# Mutating a nanobody against Dictyostelium mgp4

A surface that mixes exposed hydrophobic side chains with charged ones poses a chemical problem: a binder must cover the first without burying the second unpaired. The site on GTPase activating protein homolog 4 (mgp4) from Dictyostelium discoideum presented such a mixture across helices and a loop. All structures and outcomes here were computed, with each verdict resting on the scoring of a predicted interface rather than on an experiment.

Target: IPIEEIMFKQKSKFPNLDIPYILVLLVNLIKKLDNGMGMKTEGIFRIPGHTSEVNALKKLINEQGEYQFPPDLYSIHPIASLLKLWLREMPQPLIPNYVYDKSLECQSIEEFIVFFKFLPASNQKIITYLAGFLNELVQPDNVVTSKMNLDNVAMVFAPSFLRCDSQDMILANVDREKTLVKLIIEGYLKLS

Starting nanobody: EVQLVESGGGLVQPGGSLRLSCAASGFTFSDYEMGWFRQAPGQEREFVALISWSGGSTDYSDSAKGRFTISRDNAKNTVYLQMNSLKPEDTGVYFCAASRDYYTESGLYDYWGQGTQVTVSS

In silico complex, binder last:
Amino acid sequence: IPIEEIMFKQKSKFPNLDIPYILVLLVNLIKKLDNGMGMKTEGIFRIPGHTSEVNALKKLINEQGEYQFPPDLYSIHPIASLLKLWLREMPQPLIPNYVYDKSLECQSIEEFIVFFKFLPASNQKIITYLAGFLNELVQPDNVVTSKMNLDNVAMVFAPSFLRCDSQDMILANVDREKTLVKLIIEGYLKLS
Amino acid sequence: EVQLVESGGGLVQPGGSLRLSCAASGFTFSDYEMGWFRQAPGQEREFVALISWSGGSTDYSDSAKGRFTISRDNAKNTVYLQMNSLKPEDTGVYFCAASRDYYTESGLYDYWGQGTQVTVSS
């Protein structure tokens, strides 16, 4: 469902939250699981959760509401997979299709910031939130154990931020998409 | 140019075995998750098996689990589907597909092969 409908439905329970609660839930689970060591999990976001576990989580959230989920029984990989999948399955990508080509022209965080300020407000808030989380994820004390550096994280998250509508351009744009996501992660403090 | 070329299909009796191969070219094979899908006449394309980029993770549809094994050889840019204990219900065209992430939904796959026919009949 569209981001605007999500924000409308959650307002009664989370009136002061300006991004979808499911994102906050999944990010907080990753940070808290494994005695706070979730972001140090080797291959996080690269090693997939089993599809049966990801589907079970998705069903539970959809049927019981995303707010009363007992997360301590699940491992990191299904949670990380669901975060990426949820973003991928939104009706529109975080970087809207109508600005896809323009977004790939950014060669610096400063160029992205000028463009970023014209995105819808909800997209700006979600991108800023995720960029902050991903920046923390790629800090050296996490990477030494997780083996997931900035380049790796940008590569696996690119499909969650952007959607290429032209099949013959998918390969040509892979490195450009990765580069854009790297700019977003590195420059997240400037997005505020 | 991206190409996925399936082979190894054919006619086999119920209870028999087949090994499908899919040769990939035109992209960095080891960066892609690979899937097998099948389509029976008059049916939608359905998920069969999925393998992660490294080969470290696999998943199967309920109908395939226990009978089919997906594997990959990144040095040969090839993904395989070993199909054992074949049933008439397994009849269809089998497609190899590549995606940038680990999906069971066919609509999220970037590249597709032409397919190879598998027919299970006495």
């Amino acid at each position: 469902i569209p981001i605007e409908e999500i924000m409308f439905k959650q307002k009664s329970k989370f009136p002061n939250l300006d991004i979808p609660y499911i994102l906050v839930l999944l990010v907080n689970l990753i940070k808290k699981l494994d005695n706070g060591m979730g972001m140090k999990t080797e291959g996080i976001f690269r090693i997939p959760g089993h599809t049966s576990e990801v589907n079970a989580l998705k069903k539970l959230i959809n049927e019981q509401g995303e707010y009363q989920f007992p997360p301590d029984l699940y491992s990191i990989h299904p949670i990380a997979s669901l975060l990426k999948l949820w973003l991928r399955e939104m009706p529109q990508p975080l970087i809207p299709n109508y600005v896809y080509d323009k977004s790939l022209e950014c060669q610096s965080i400063e160029e992205f910031i000028v463009f970023f300020k014209f995105l819808p407000a909800s997209n700006q808030k979600i991108i800023t939130y995720l960029a902050g989380f991903l920046n923390e994820l790629v800090q050296p004390d996490n990477v030494v154990t997780s083996k997931m550096n900035l380049d790796n994280v940008a590569m696996v998250f690119a499909p969650s931020f952007l959607r290429c509508d032209s099949q013959d351009m998918i390969l040509a744009n892979v490195d450009r998409e990765k580069t854009l996501v790297k700019l977003i992660i590195e420059g997240y403090l400037k997005l505020s | 140019e991206v190409q996925l070329v399936e082979s190894g299909g054919g006619l086999v009796q119920p209870g028999g075995s087949l090994r499908l191969s899919c040769a990939a070219s035109g992209f960095t094979f080891s960066d892609y998750e690979m899937g097998w899908f099948r389509q029976a006449p008059g049916q939608e394309r359905e998920f069969v098996a999925l393998i992660s980029w490294s080969g470290g993770s696999t998943d199967y549809s309920d109908s395939a689990k226990g009978r089919f094994t997906i594997s990959r050889d990144n040095a040969k840019n090839t993904v395989y589907l070993q199909m054992n204990s074949l049933k008439p219900e397994d009849t269809g065209v089998y497609f190899c597909a590549a995606s940038r992430d680990y999906y069971t939904e066919s609509g999220l796959y970037d590249y597709w092969g032409q397919g190879t026919q598998v027919t299970v009949s006495s």

Numbering is sequential along each chain, not by an antibody scheme, and residues belong to the nanobody unless marked as the target's.

1. The first trial combined Y102F, T104Q and Y111H in CDR3. Tyr102 had rested on target Pro48 and Thr51, Thr104 on target Thr51, and Tyr111 on target Ile170. The modelled interface deteriorated sharply, and the starting design remained the running best. No reliable pose emerged, and no single mutation could be blamed.

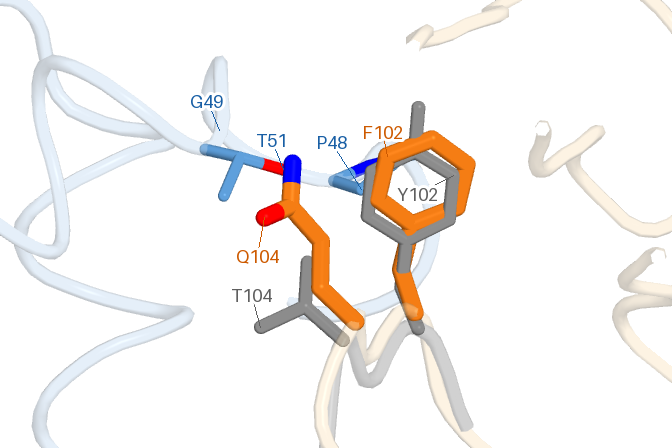
Y102F and T104Q near target Pro48, Gly49 and Thr51, with old side chains gray, new ones orange and target residues blue. Throughout, dashed lines are the polar contacts of just the one model drawn; a bond that most other predictions lack is treated as absent in the text.

2. Next came E33A, L50F, S52T and L108F. Glu33 had grazed target Arg46 and Leu50 target Thr51, while Ser52 lay against target Pro48 and Leu108 against target Arg88. The set was predicted to stabilize the complex and was kept. Ala33 made no lasting contact, Phe50 and Thr52 met target Pro48, and Phe108 spread across target Leu85, Arg88 and Glu89. Tyr102 also gained a hydrogen bond to target Ser81. Broader nonpolar coverage plausibly helped.

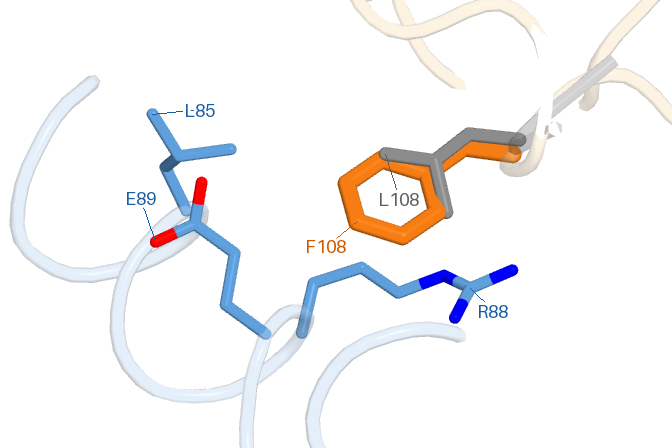
L108F beside target Leu85, Arg88 and Glu89.

3. T52S altered a CDR2 contact with target Pro48, while S106G and G107D changed CDR3 residues that had no steady partner. The variant was inferior by the score and was dropped. Ser52 only brushed target Pro48, as Asp107 did target Arg88. Losing threonine's methyl group may have loosened the fit against the proline.

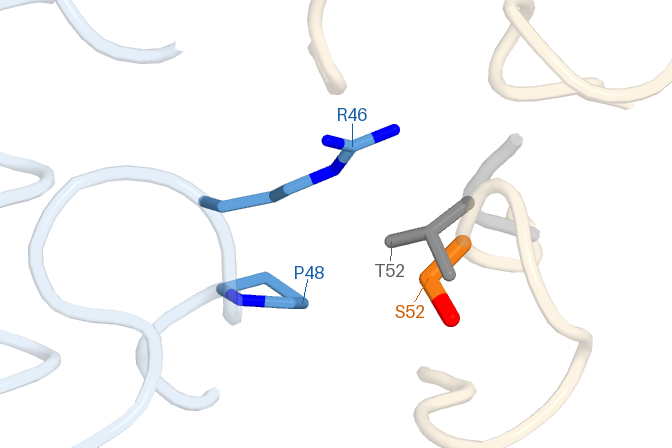
T52S with target Arg46 and Pro48.

4. G26L, Y32M, W53V and R100N spanned all three CDRs. Gly26 had skimmed target Leu171, Tyr32 leaned on it, and Trp53 covered target Arg46 and Val156. Arg100 touched target Val174 and formed a salt bridge with target Glu177. These mutations were predicted to destabilize the complex greatly and were discarded. The nanobody could not be placed with confidence, perhaps because a large ring and a charge pair vanished together.

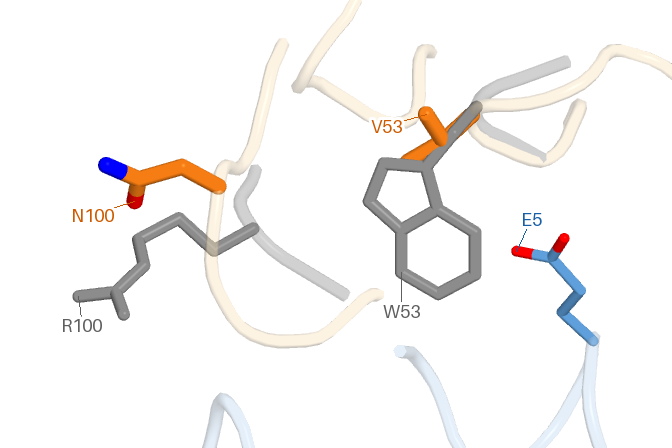
R100N and W53V, with the old binder laid onto the new pose and target Glu5 drawn.

5. S54D, G55R and S57E in CDR2 were joined by S106G and G107D. Of the old residues, only Ser57 had a steady contact, with target Pro48. The modelled interface improved, and all five were carried forward. Glu57 formed a salt bridge with target Arg46 and lay against target Ile47 and Pro48, possibly outweighing the repulsion from Arg55 beside that same arginine. The two CDR3 mutations thus appeared tolerable, pointing to T52S as the likelier problem in trial 3.

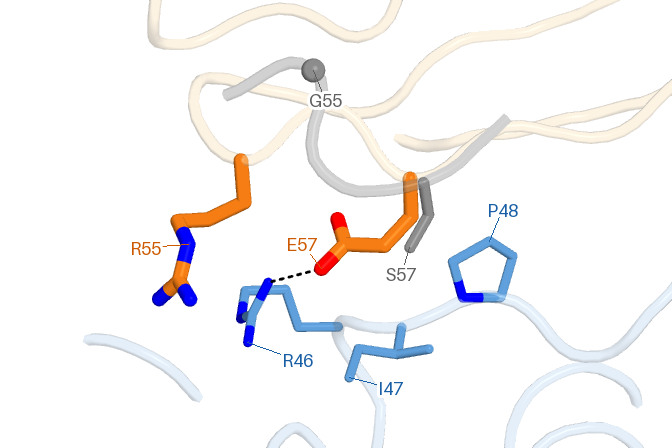
S57E and G55R alongside target Arg46, Ile47 and Pro48.

6. This trial made Y32W, R55S and Y109F. Tyr32 had touched target Leu171 and Arg55 target Arg46, whereas Tyr109 had no regular partner. The combination was predicted to be very harmful and was rejected. With no dependable pose, contacts could not explain the loss.

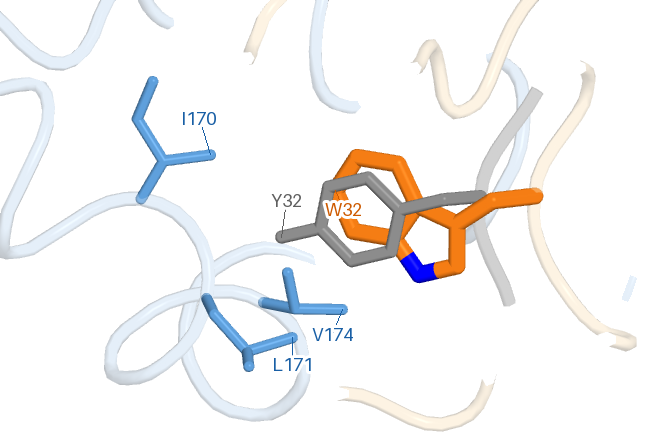
Y32W near target Ile170, Leu171 and Val174.

7. Y102F, Y103D and Y111H replaced three CDR3 tyrosines. Tyr102 had lain on target Ile47 and Pro48 and hydrogen-bonded to target Ser81, Tyr103 had hydrogen-bonded to target Arg88, and Tyr111 had covered target Ile170. By the score, the result was far inferior to the running best, which stood. No trustworthy pose was found. Lost hydrogen bonds were a plausible cause, although neither this trial nor the first isolated any tyrosine.

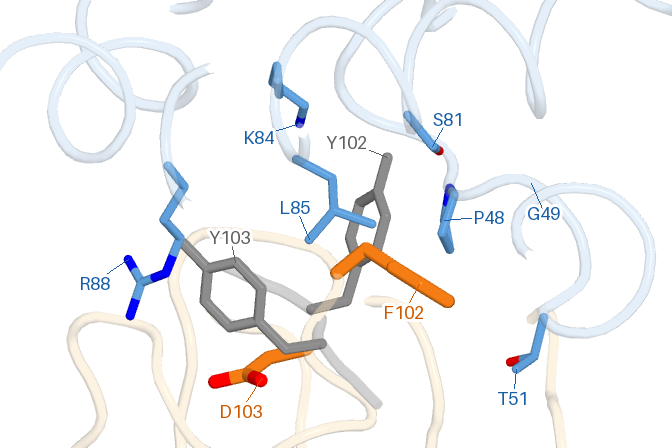
Y102F and Y103D among target residues including Pro48, Ser81, Lys84 and Arg88.

8. T28I changed a CDR1 residue without steady contacts, and R55S removed the positive charge beside target Arg46. The pair was predicted to be harmless but brought no gain, so it was not kept. Ile28 found no partner and Ser55 scarcely reached the arginine. Relief of repulsion may have been offset by lost packing.

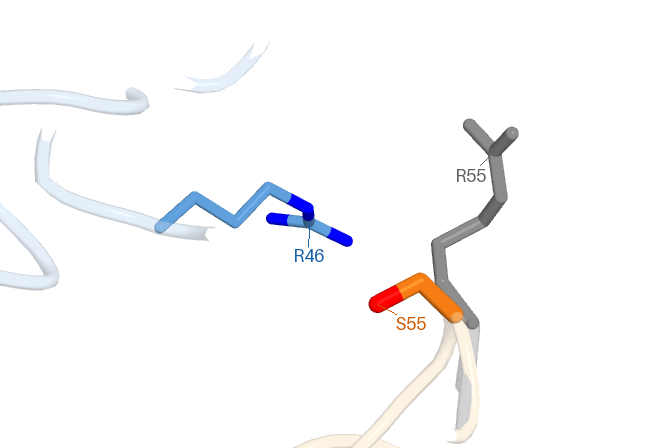
R55S next to target Arg46.

9. F50W enlarged the ring on target Pro48, while R55S again shortened the neighbor of target Arg46. The modelled interface deteriorated, leaving the running best unchanged. Trp50 kept the proline contact and added a hydrogen bond to target Thr51. Among other shifts, however, Val2 and Tyr32 lost target Leu171, and Trp53 lost target Val156. The bulky indole may have nudged the whole nanobody.

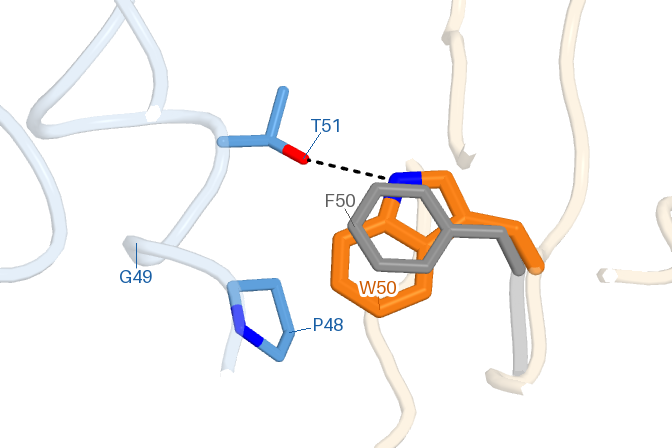
F50W by target Pro48, Gly49 and Thr51.

10. S30D, Y32W and F50Y followed. Ser30 had lacked a stable contact, Tyr32 had met target Leu171, and Phe50 target Pro48. Superior by the score, this design became the running best. The new residues kept the same partners, so the contacts did not explain the gain. Because Y32W was accepted here and R55S had seemed harmless, Y109F became the main suspect in trial 6.

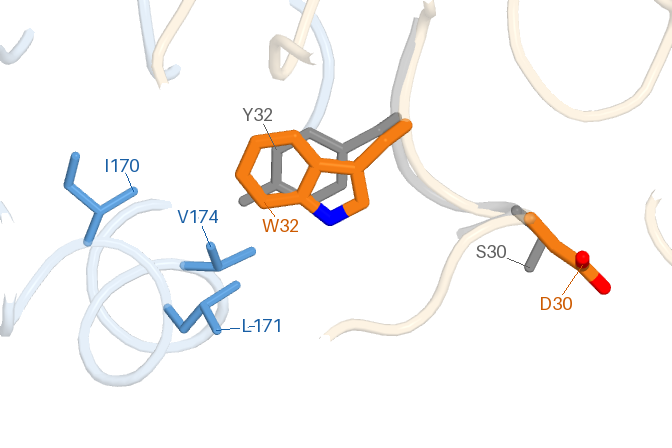
Y32W and S30D with target Ile170, Leu171 and Val174.

11. R55S was combined with S99A and G106D. Arg55 by then formed a salt bridge with target Glu42 while still adjoining target Arg46; Ser99 and Gly106 had no persistent contacts. The variant was level by the score and was set aside. None of the new side chains engaged the target, and gains and losses elsewhere may have cancelled.

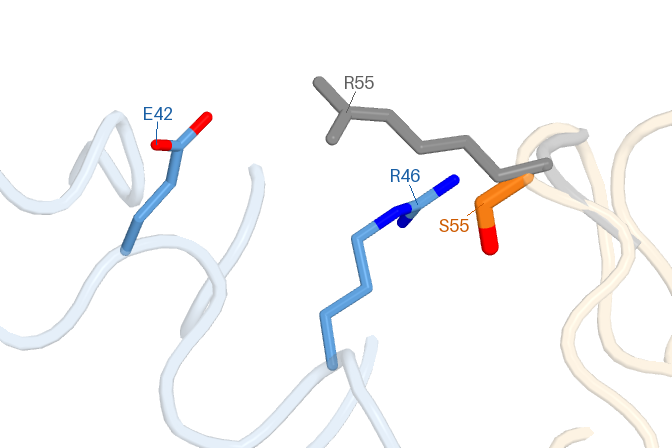
R55S with target Glu42 and Arg46.

12. R55S was then tried alone, removing the side chain that reached target Glu42 and Arg46. It was predicted to be neutral, and Arg55 stayed. Ser55 held no steady contact, suggesting that the arginine's attraction and repulsion had added up to little.

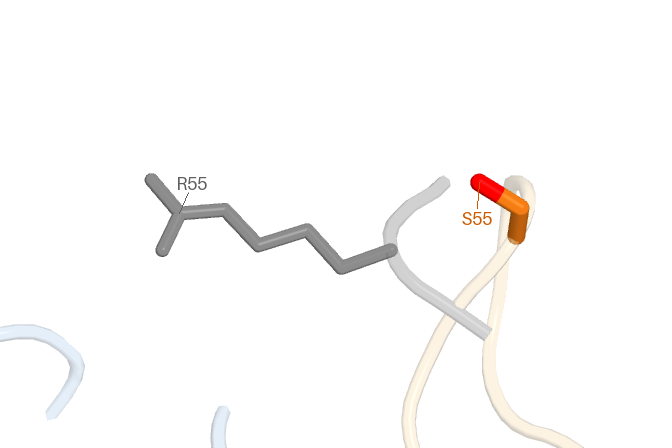
R55S, with the old binder laid onto the new pose and no target residue close enough to draw.

13. R100I, Y102G and F108E all fell in CDR3. Arg100 had paired with target Glu177, Tyr102 had hydrogen-bonded to target Ser81 and Lys84, and Phe108 had covered target Arg88 and Glu89. A large destabilization was predicted, and the set was discarded. The pose became uncertain, probably because a salt bridge and two aromatic contacts were removed at once.

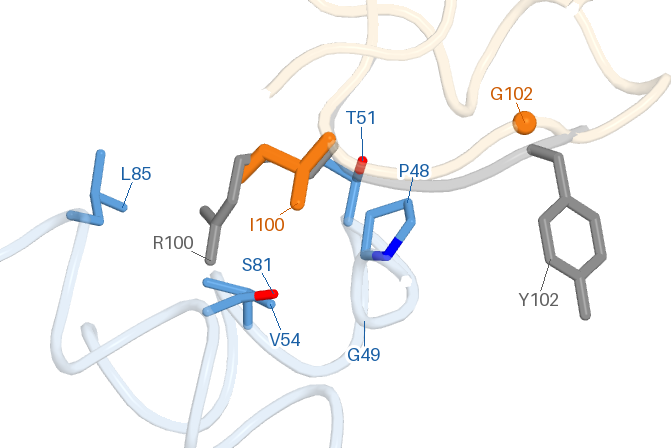
R100I and Y102G, with the old binder laid onto the new pose, near target residues including Pro48, Thr51 and Ser81.

14. E105Q neutralized a CDR3 glutamate that had no consistent target contact. The modelled interface improved slightly, and the mutation was kept. Gln105 formed a hydrogen bond with target Glu89. An amide can donate to a carboxylate that would repel another acid, which likely explained the small gain.

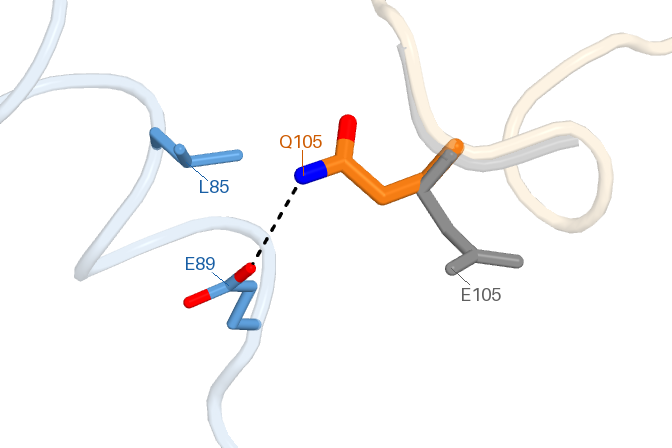
E105Q beside target Leu85 and Glu89.

15. R55S, Q105E and D110E were made together. Arg55 no longer had a steady partner, and Gln105 bonded to target Glu89. Asp110 touched target Ile170 and made a backbone hydrogen bond to target Gln167. The set was predicted to be harmful and was dropped. Glu110 preserved both contacts, but Glu105 lost its hydrogen bond. That reversal probably contributed, though a cost from D110E could not be excluded.

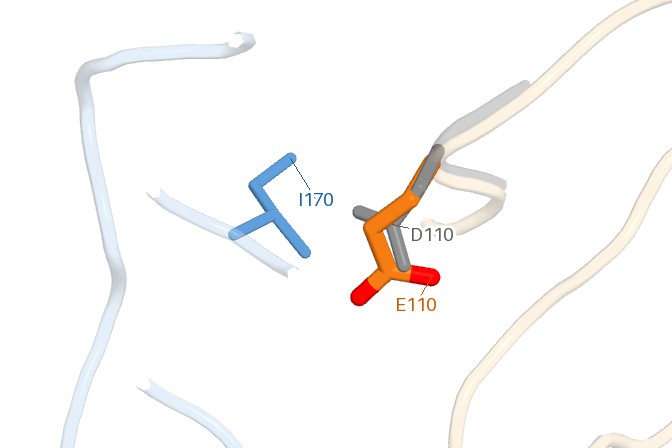
D110E near target Ile170.

The best design overall came from trial 14 and was far superior to the start by the score. It carried S30D, Y32W, E33A, L50Y, S52T, S54D, G55R, S57E, E105Q, S106G, G107D and L108F.

Final nanobody: EVQLVESGGGLVQPGGSLRLSCAASGFTFDDWAMGWFRQAPGQEREFVAYITWDRGETDYSDSAKGRFTISRDNAKNTVYLQMNSLKPEDTGVYFCAASRDYYTQGDFYDYWGQGTQVTVSS

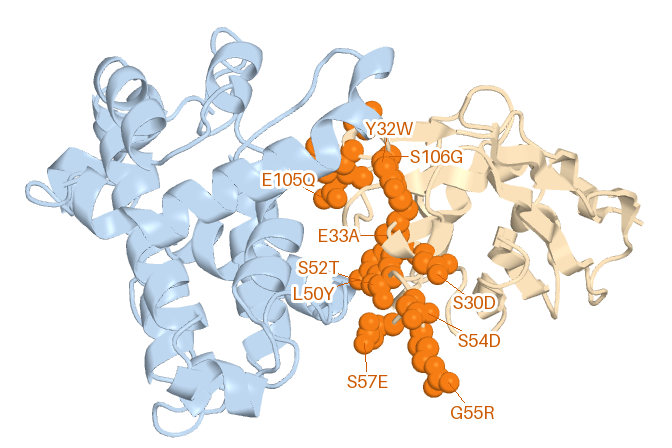
The final complex, with the target pale blue, the binder pale orange and side chains that differ from the start as orange spheres.

Around target Pro48, the predictions favored a six-membered aromatic ring at 50, threonine at 52 and glutamate at 57. Along the helices, they favored an aromatic residue at 32 on target Leu171, phenylalanine at 108 over target Arg88 and Glu89, and a neutral hydrogen-bond donor at 105. Only that last preference was isolated by a single mutation.

The best models also retained Trp53 on target Arg46 and Val156, Tyr102 at target Ser81, Tyr103 on target Arg88, Tyr111 on target Ile170, and Arg100 opposite target Glu177. Asp59 bonded to target Thr51 and Asp101 paired with target Lys84, though neither was varied. Arginine and serine served about equally at 55. The predictions disfavored sets that stripped these aromatic residues or Arg100, an acid at 105, and probably tryptophan at 50 and phenylalanine at 109.